# Designing a Minibinder Against a PDZ Domain

The target is a PDZ domain-containing protein from the rotifer *Rotaria socialis*. PDZ domains are compact folds best known for gripping the tail ends of other proteins. The binder is a minibinder, a small protein of 66 residues built from three helices and a short strand.

Everything here about structure and binding is computed; none of it has been measured in a laboratory.

Target sequence: MSTYTMLHVTIQRDSNSVPWGFRMAGGRDHGGPLQIQTVNPNSLSERCGMRTNDYILRIGQISAEFLQHQEAHELIKRQSNVLDLILQRGAVPTTADYNSRANFPTHQPAQHRPPAHVVPQSQYQPPPQHHSSQVFI

Starting binder sequence: PSYRERLRNRRGPGLNVIDDPEDQREPMRVRMRMMRMMREGPPYRNPNSPARRALDAALAAMEAFL

Computed backbone of the complex, before any changes:
């Protein structure tokens, strides 16, 4: 049951010209939840423990559940020297998460990476949309 | 130490795990609403898929927790 962790992350920067160091995807108008898409290596975000695929649940004092993509982007840009986030780490359950409920792979030769069907579809993605007007923040 | 104690003791940037159930309730409600939105897209949209069953089981457990 514990396939996720909730995290409170606080990131500090000396100036508004310093990027936080991550990009996000999703939003109410994009058909999916707000989620960290990339975290730049050696960035403030990485040093504070942010990771790719973390879901954003709160930005500052604002719940993320109703934010459109651009609204979340603007909200983050308006933060000054401190960005305070609540994140959820850990996937929404997948077949792999369900099967790994503790009792199979950790001690067996069957641990050999199973033949790529553990996550068959998600590993060959079409080129992502990209472009996007998303510049990392 | 508890999440609230760690937060009181932390003066700067960093990360704390939110592990007290009372402090998890509001973020968990947000997570449940986001998971319900994901339920309508692939791979969860198929009601007979293993991914959907796992998602629905997780939602049910979270509702029981709340």
């Amino acid at each position: 049951m514990s396939t996720y962790t909730m995290l409170h992350v606080t990131i500090q920067r000396d100036s508004n010209s310093v990027p936080w160091g991550f990009r996000m995807a999703g939003g109410r108008d994009h058909g999916g939840p707000l989620q960290i898409q990339t975290v730049n290596p050696n960035s403030l975000s990485e040093r504070c423990g942010m990771r790719t695929n973390d879901y954003i649940l709160r930005i500052g004092q604002i719940s993320a559940e109703f934010l459109q993509h651009q609204e979340a982007h603007e909200l983050i840009k308006r933060q000054s020297n401190v960005l305070d986030l609540i994140l959820q780490r850990g996937a929404v359950p997948t077949t792999a998460d369900y099967n790994s409920r503790a009792n199979f792979p950790t001690h067996q030769p069957a641990q050999h990476r199973p033949p790529a069907h553990v996550v068959p579809q998600s590993q060959y993605q079409p080129p992502p949309q990209h472009h996007s007007s998303q510049v990392f923040i | 130490p508890s999440y609230r104690e760690r937060l009181r003791n932390r003066r700067g940037p960093g990360l704390n795990v939110i592990d007290d159930p009372e402090d998890q309730r509001e973020p968990m409600r947000v997570r449940m609403r986001m998971m319900r939105m994901m339920r309508e897209g692939p791979p969860y949209r198929n009601p007979n898929s293993p991914a959907r069953r796992a998602l629905d089981a997780a939602l049910a457990a979270m509702e029981a927790f709340l």

The starting binder is modelled against a target strand running from M6 to Q12. Its own short strand lies alongside, and the backbones of binder residues G14, N16 and I18 hydrogen-bond to the backbones of target residues T10, H8 and M6. Binder helix 1 sits over H8. Helix 2 crosses a largely greasy patch that includes target residues M6, P33, L57 and I86, with the acidic E65 at its border. Helix 3 reaches P93 and Y98.

Each trial below applies one or two edits to the template, the best design so far. An edit such as I18V replaces isoleucine 18 of the binder with valine. The template changes only when a trial brings a predicted gain.

## Trial 1: I18V

I18 sits in the loop just after the binder's strand. Its backbone hydrogen-bonds to target M6, and its side chain rests against M6, L7, H8 and I86 of the target. Valine is also greasy and branched, but one carbon smaller.

The result is a large predicted loss, and the template stays as it was. The model no longer settles on a clear placement for the binder, so no new contacts can be read. A likely reason is size: valine has less nonpolar surface to offer the greasy target residues here.

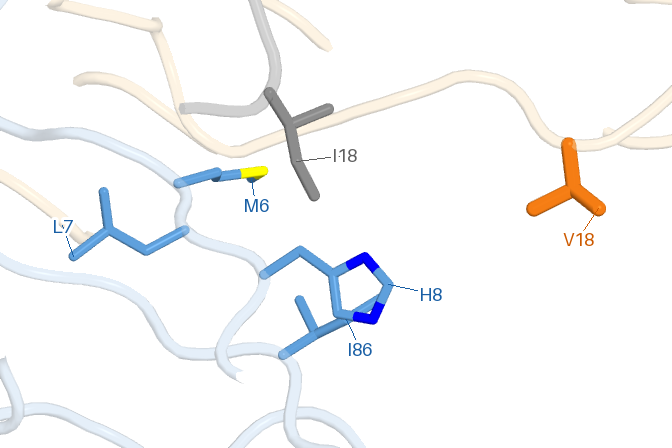
I18V laid onto the earlier design's pose, with the old side chain in gray, the new one in orange and target residues M6, L7, H8 and I86 in blue. Each close-up shows one of several predicted models, with close polar atoms joined by dashes; the discussion ignores those that don't recur across predictions.

## Trial 2: L7R/V17I

L7 is in binder helix 1, where it touches target H8. V17 is in the binder's strand, against target T5 and L7. One edit swaps a greasy side chain for a long, charged one; the other adds a single carbon.

Together they bring a large predicted loss, so the template is kept. The binder's position becomes uncertain, and the new contacts with it. The change at position 7 is chemically the more drastic, and a charge may sit poorly there, but the trial cannot separate the two edits.

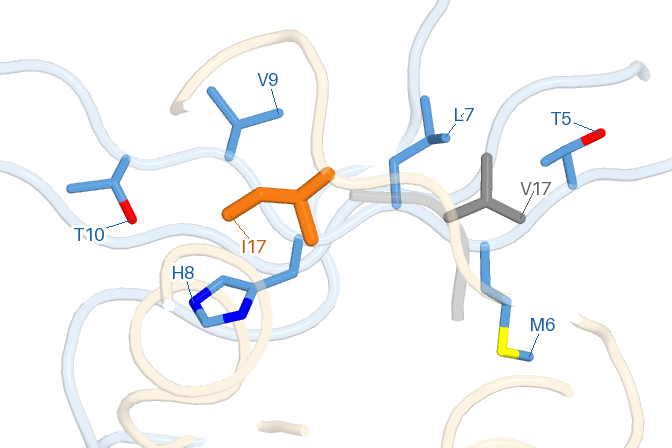
V17I laid onto the earlier design's pose, near target residues T5 to T10.

## Trial 3: R31K

R31 is in helix 2. It lies against target Y4 and Q88 and hydrogen-bonds to Q88. Lysine keeps the positive charge but has a different head group.

This is a predicted loss, and R31 stays in the template. The model gives no dependable view of what K31 touches. Since the charge is preserved and the design still suffers, positive charge alone is probably not what this position needs.

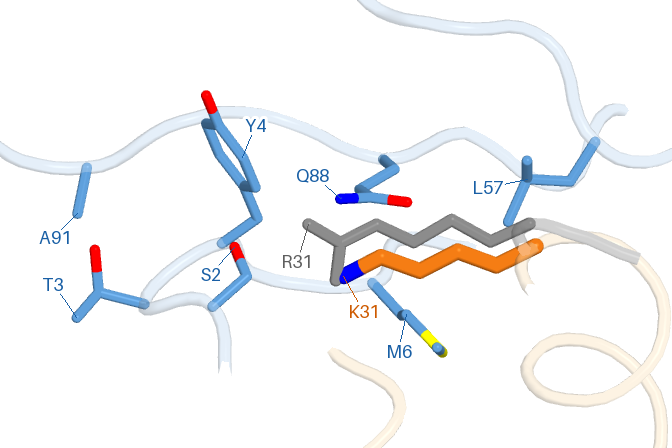
R31K near target residues Y4, M6, L57 and Q88.

## Trial 4: Y3K/P13Q

Y3, in helix 1, lies against target H8 and hydrogen-bonds to it. P13, in the loop before the binder's strand, touches target Q12. The edits put a charged lysine at position 3 and a polar glutamine at position 13.

The pair is predicted to bind less well, and the template does not change. Q13 still touches Q12, while K3 has no lasting contact with the target. Losing the aromatic ring beside H8 is a plausible cause, though P13Q could also contribute.

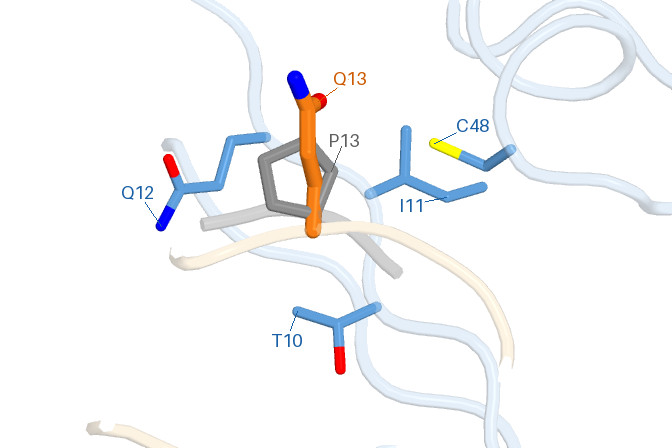
P13Q near target residues T10, I11, Q12 and C48.

## Trial 5: R11E

R11 is in the loop that follows helix 1, and in the template it only grazes target Q12. Glutamate reverses its charge from positive to negative.

A large predicted loss follows, and R11 is retained. The binder's placement is no longer clear. So slight a contact with Q12 does not explain an effect of this size.

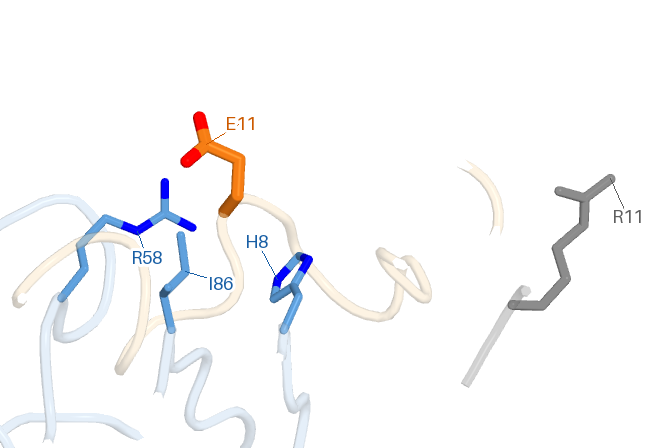
R11E laid onto the earlier design's pose, near target residues H8, R58 and I86.

## Trial 6: L55F

L55 is in helix 3 and has no lasting contact with the target. Phenylalanine is also greasy, but it is bulkier and aromatic.

The prediction is a loss, and the template carries on with L55. Where F55 ends up is unclear. With no target contact to lose, the interface offers no explanation.

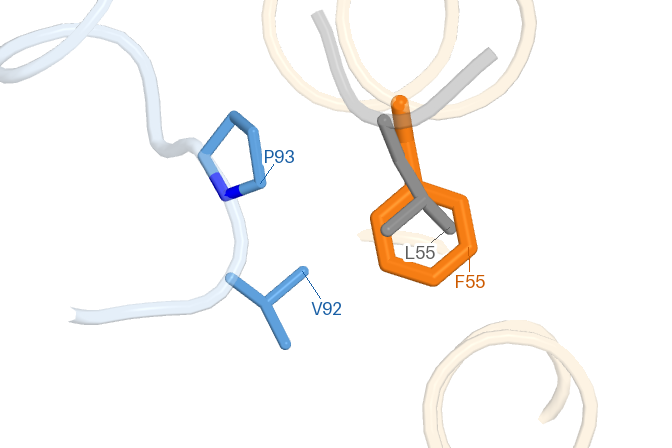
L55F laid onto the earlier design's pose, near target residues V92 and P93.

## Trial 7: Y3R/I18M

This trial returns to two earlier positions. Y3 pairs with target H8 through both contact and a hydrogen bond. I18 touches M6, L7, H8 and I86 of the target and bonds to M6 through its backbone. Arginine brings charge to position 3, and methionine brings a longer, unbranched greasy chain to position 18.

The computed outcome is much worse than the template, which is left alone. Neither new side chain has a dependable position. Swapping an aromatic ring for a charge, and a compact branched side chain for a flexible one, could each do harm; the trial does not say which matters more.

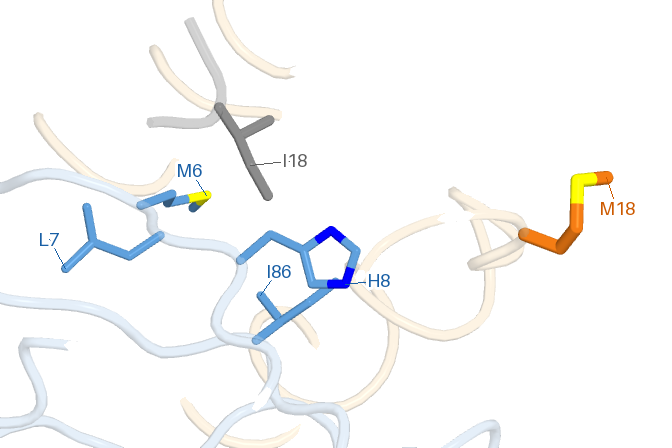
I18M laid onto the earlier design's pose, near target residues M6, L7, H8 and I86.

## Trial 8: R11Q

R11 is the loop residue that just reaches target Q12. Glutamine is polar like arginine, but neutral.

Again the predicted loss is large, and R11 remains. The model cannot place Q11 with any certainty. Glutamate and glutamine both remove the positive charge, so the charge may be what counts, although the contacts do not show what it does.

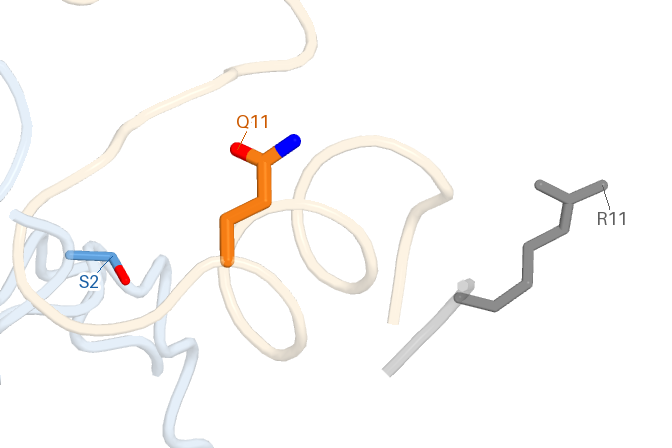
R11Q laid onto the earlier design's pose, near target residue S2.

## Trial 9: P13N/M34V

P13 touches target Q12 from the loop. M34, in helix 2, reaches target P33 and L57. Asparagine makes position 13 polar, while valine makes position 34 shorter and stiffer.

The pair comes out as a predicted loss, leaving the template unchanged. No reliable contacts can be described for either residue. Valine may be too short to cover P33 and L57 as methionine does, but P13N could be responsible instead.

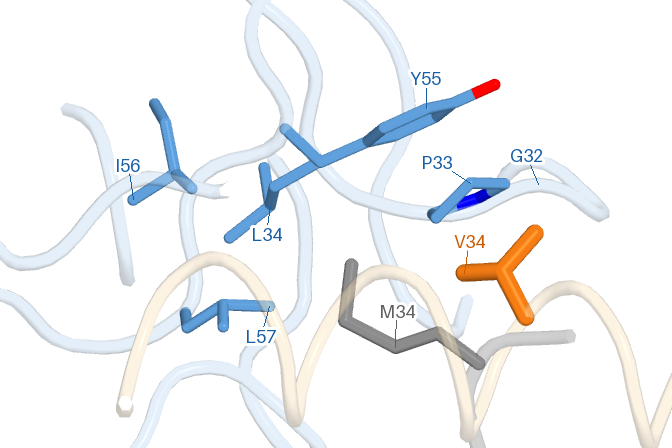
M34V laid onto the earlier design's pose, near target residues P33, L34, Y55 and L57.

## Trial 10: V30D

V30, in helix 2, sits against target L57 and E65. Aspartate is similar in size but negatively charged.

The design is predicted to fare far worse, and V30 is kept. Its placement on the target becomes uncertain. The chemistry offers a likely reason: the new negative charge is a poor partner for greasy L57 and would face another negative charge on E65.

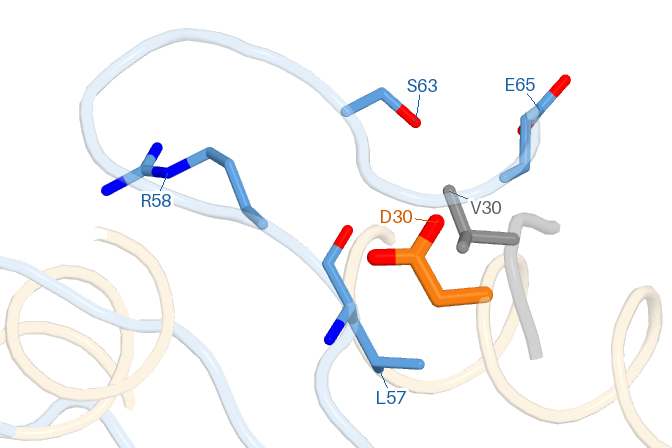
V30D laid onto the earlier design's pose, near target residues L57, R58, S63 and E65.

## Trial 11: M28K

M28, in helix 2, touches target Y4 and M6. Lysine is about as long but ends in a positive charge.

This costs the design heavily in the prediction, and the template keeps M28. K28 has no dependable position. A charged group is probably ill-suited to the largely nonpolar surroundings of M6 and the ring of Y4.

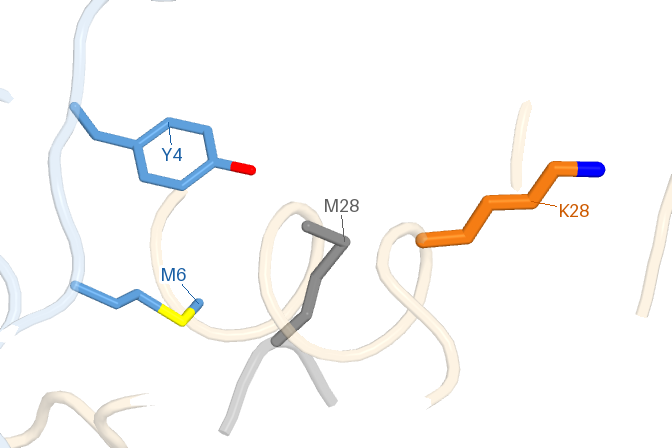
M28K laid onto the earlier design's pose, near target residues Y4 and M6.

## Trial 12: M37D/A54M

M37 is in helix 2 without a steady target contact. A54 is in helix 3, against target P93 and Y98. The edits place a negative charge at position 37 and a much larger greasy side chain at position 54.

The outcome is a predicted loss, and neither edit is carried forward. The model is unsure where the binder sits. M54 may be too bulky for the space beside P93 and Y98, but M37D could equally be at fault.

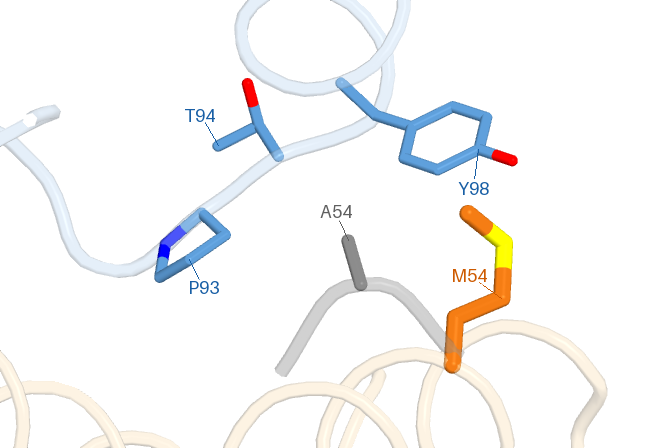
A54M laid onto the earlier design's pose, near target residues P93, T94 and Y98.

## Trial 13: M37Y

Here position 37 changes alone. The methionine, in helix 2, has no steady target contact; tyrosine is larger, aromatic and partly polar.

The predicted loss is large, so M37 stays. No trustworthy contacts emerge for Y37. Because M37 was not holding the target, the interface does not explain why the change costs so much.

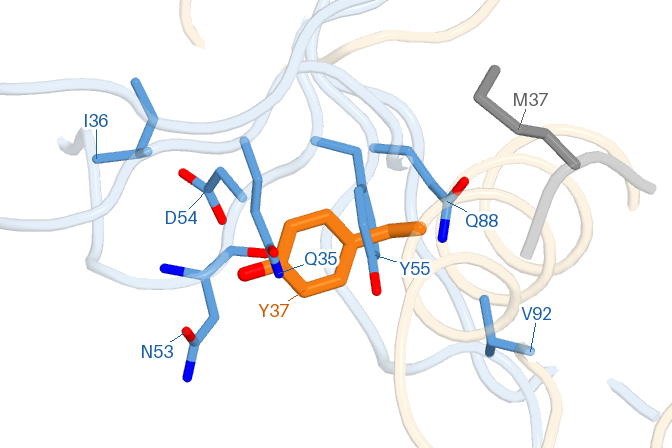
M37Y laid onto the earlier design's pose, near target residues I36, Y55, Q88 and V92.

## Trial 14: P13S/R31L

P13 touches target Q12 from its loop. R31, in helix 2, touches Y4 and Q88 of the target and hydrogen-bonds to Q88. Serine is small and polar; leucine is greasy and uncharged.

This pair gives a predicted gain, and the design with S13 and L31 becomes the template. The side chain of S13 now hydrogen-bonds to the backbone of Q12. L31 gives up the bond to Q88 but still touches that residue, and it adds contact with L57. Greasy contact with L57 may help, though the trial does not isolate either edit.

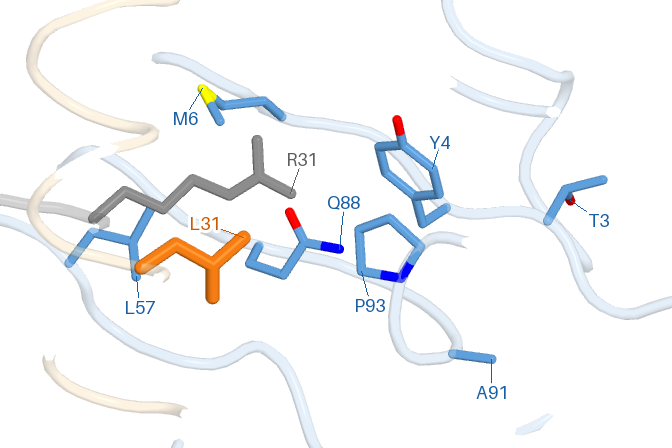
R31L near target residues Y4, M6, L57 and Q88.

## Trial 15: P27I

P27 is in helix 2, against target M6 and I86. Isoleucine is larger and also greasy.

The edit earns a predicted gain, and I27 joins the template. I27 touches the same two target residues, but the whole pose shifts. M28 now reaches Q88, and L31 reaches P33 and Y55, while M34 loses L57. The extra nonpolar surface of isoleucine plausibly suits M6 and I86.

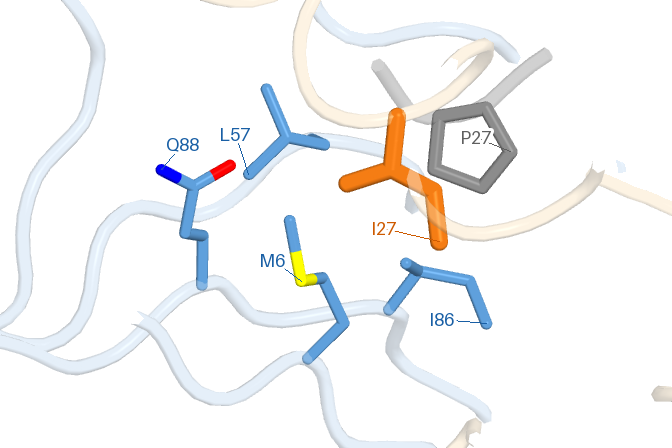
P27I near target residues M6, L57, I86 and Q88.

## Trial 16: L15Q/M34Y

L15 is in the binder's strand, against target L7, V9 and G49. M34, in helix 2, now lies against target P33, A64 and E65. Glutamine makes position 15 polar, and tyrosine makes position 34 bulkier and aromatic.

A large predicted loss results, and the template stands. The model loses its clear view of the binding pose. A polar group facing L7 and V9 is a reasonable suspect, but the tyrosine cannot be ruled out.

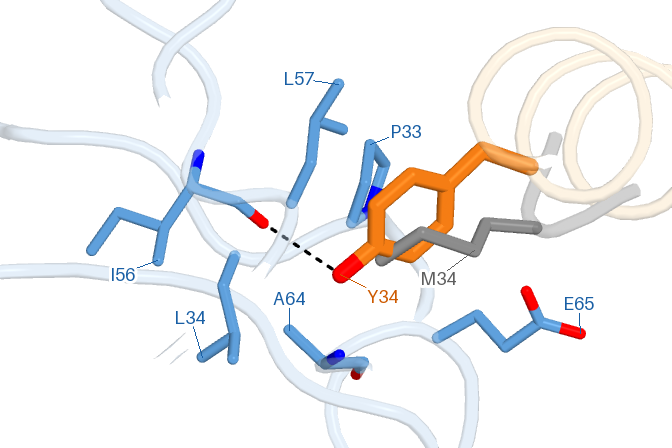
M34Y near target residues P33, L57, A64 and E65.

## Trial 17: S13P/N16I

S13 hydrogen-bonds through its side chain to the backbone of target Q12. N16, in the binder's strand, bonds to H8 through its backbone. One edit restores the original proline; the other replaces a polar side chain with a greasy, branched one.

Another predicted gain follows, and both edits enter the template. P13 touches Q12 again, and the backbone bond from position 16 to H8 is intact. Nearby, R10 now touches target T10 and hydrogen-bonds to it, while V17 lets go of T5. The new R10 contacts may account for some of the gain, but the two edits cannot be told apart.

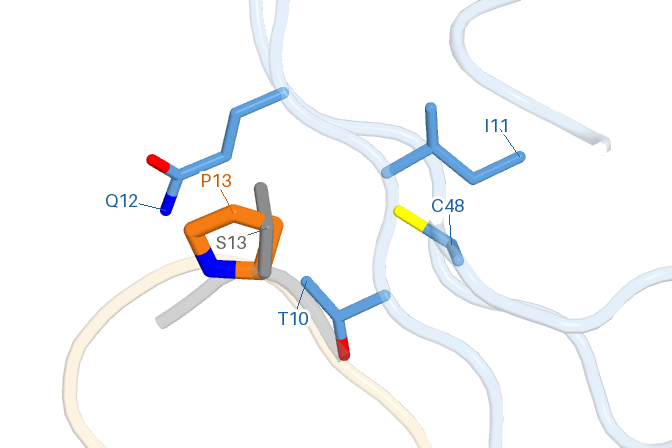
S13P near target residues T10, I11, Q12 and C48.

## Trial 18: R4A/N9A

R4 and N9 are both in helix 1, and neither has a steady contact with the target. Alanine removes a positive charge at position 4 and a polar group at position 9.

The design is predicted to do worse, and R4 and N9 remain. Neither alanine touches the target. Elsewhere, R10 loses its contact and hydrogen bond with T10, while M37 picks up contact with target R28. Losing the R10 interactions fits the poorer result, but how the two edits cause it is not clear.

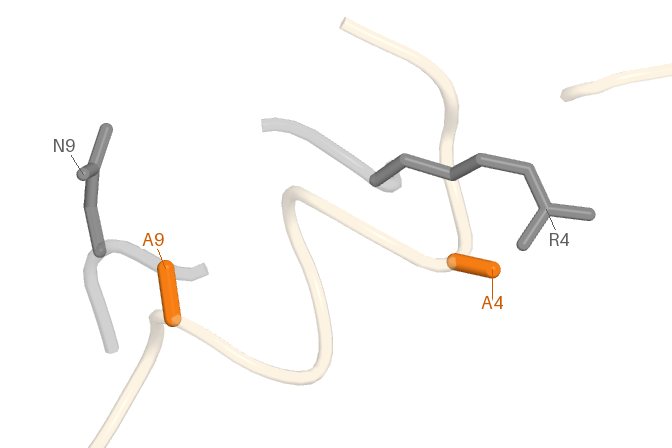
R4A and N9A, with the old binder laid onto the new pose and no target residue close enough to be drawn.

## The best design

The best design is the one from trial 17. It differs from the start by N16I, P27I and R31L, and position 13 is back to proline. Compared with the start, it shows a large predicted gain and a confident modelled interface.

Final binder sequence: PSYRERLRNRRGPGLIVIDDPEDQREIMRVLMRMMRMMREGPPYRNPNSPARRALDAALAAMEAFL

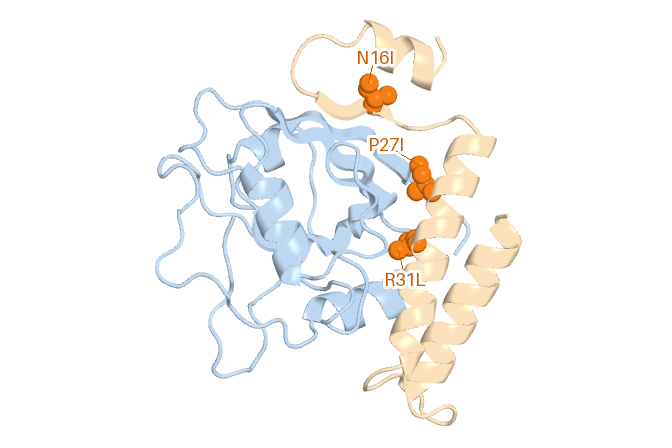
The whole final complex, with the target in pale blue, the binder in pale orange and the side chains that differ from the start as orange spheres.

## What this target wants from a binder

The predictions favor a binder strand laid along target residues M6 to T10. G14, I16 and I18 hold it there through backbone hydrogen bonds. Position 16 keeps its bond with either asparagine or isoleucine, so the side chain there can vary. Position 18 is fussier. Isoleucine is favored, valine alone is costly, and methionine fails in company with Y3R. L15 faces L7 and V9, where a greasy side chain makes sense, although the glutamine tried there came with M34Y.

Helix 2 should show a mostly greasy face. Isoleucine at 27 has the clearest support, since it brought a gain by itself against M6 and I86. Methionine at 28 and valine at 30 are also favored, as a charge at either position was costly. Leucine at 31 looks promising beside P33, Y55 and L57, but it arrived together with P13S; lysine there did worse than arginine. Methionine at 34 remains the safest choice, though both alternatives were tried alongside other edits.

Charge belongs at the edges. In the final model, R33 forms a salt bridge with target E65, and R10 forms one with D84 while also bonding to T10. Neither arginine was itself varied. R11 is best left positive, for reasons the contacts do not reveal.

On helix 1, an aromatic residue at 3 and a greasy one at 7 suit H8, with the caution that every change there was paired with another. Position 13 is unsettled: proline and serine both appear in designs that gained, while glutamine and asparagine appear only in paired losses.

The main things to avoid are charges on the greasy face of helix 2 and trimming I18. Residues that never touch the target also deserve care: changing L55 or M37 alone, or R4 and N9 together, was predicted to weaken the design.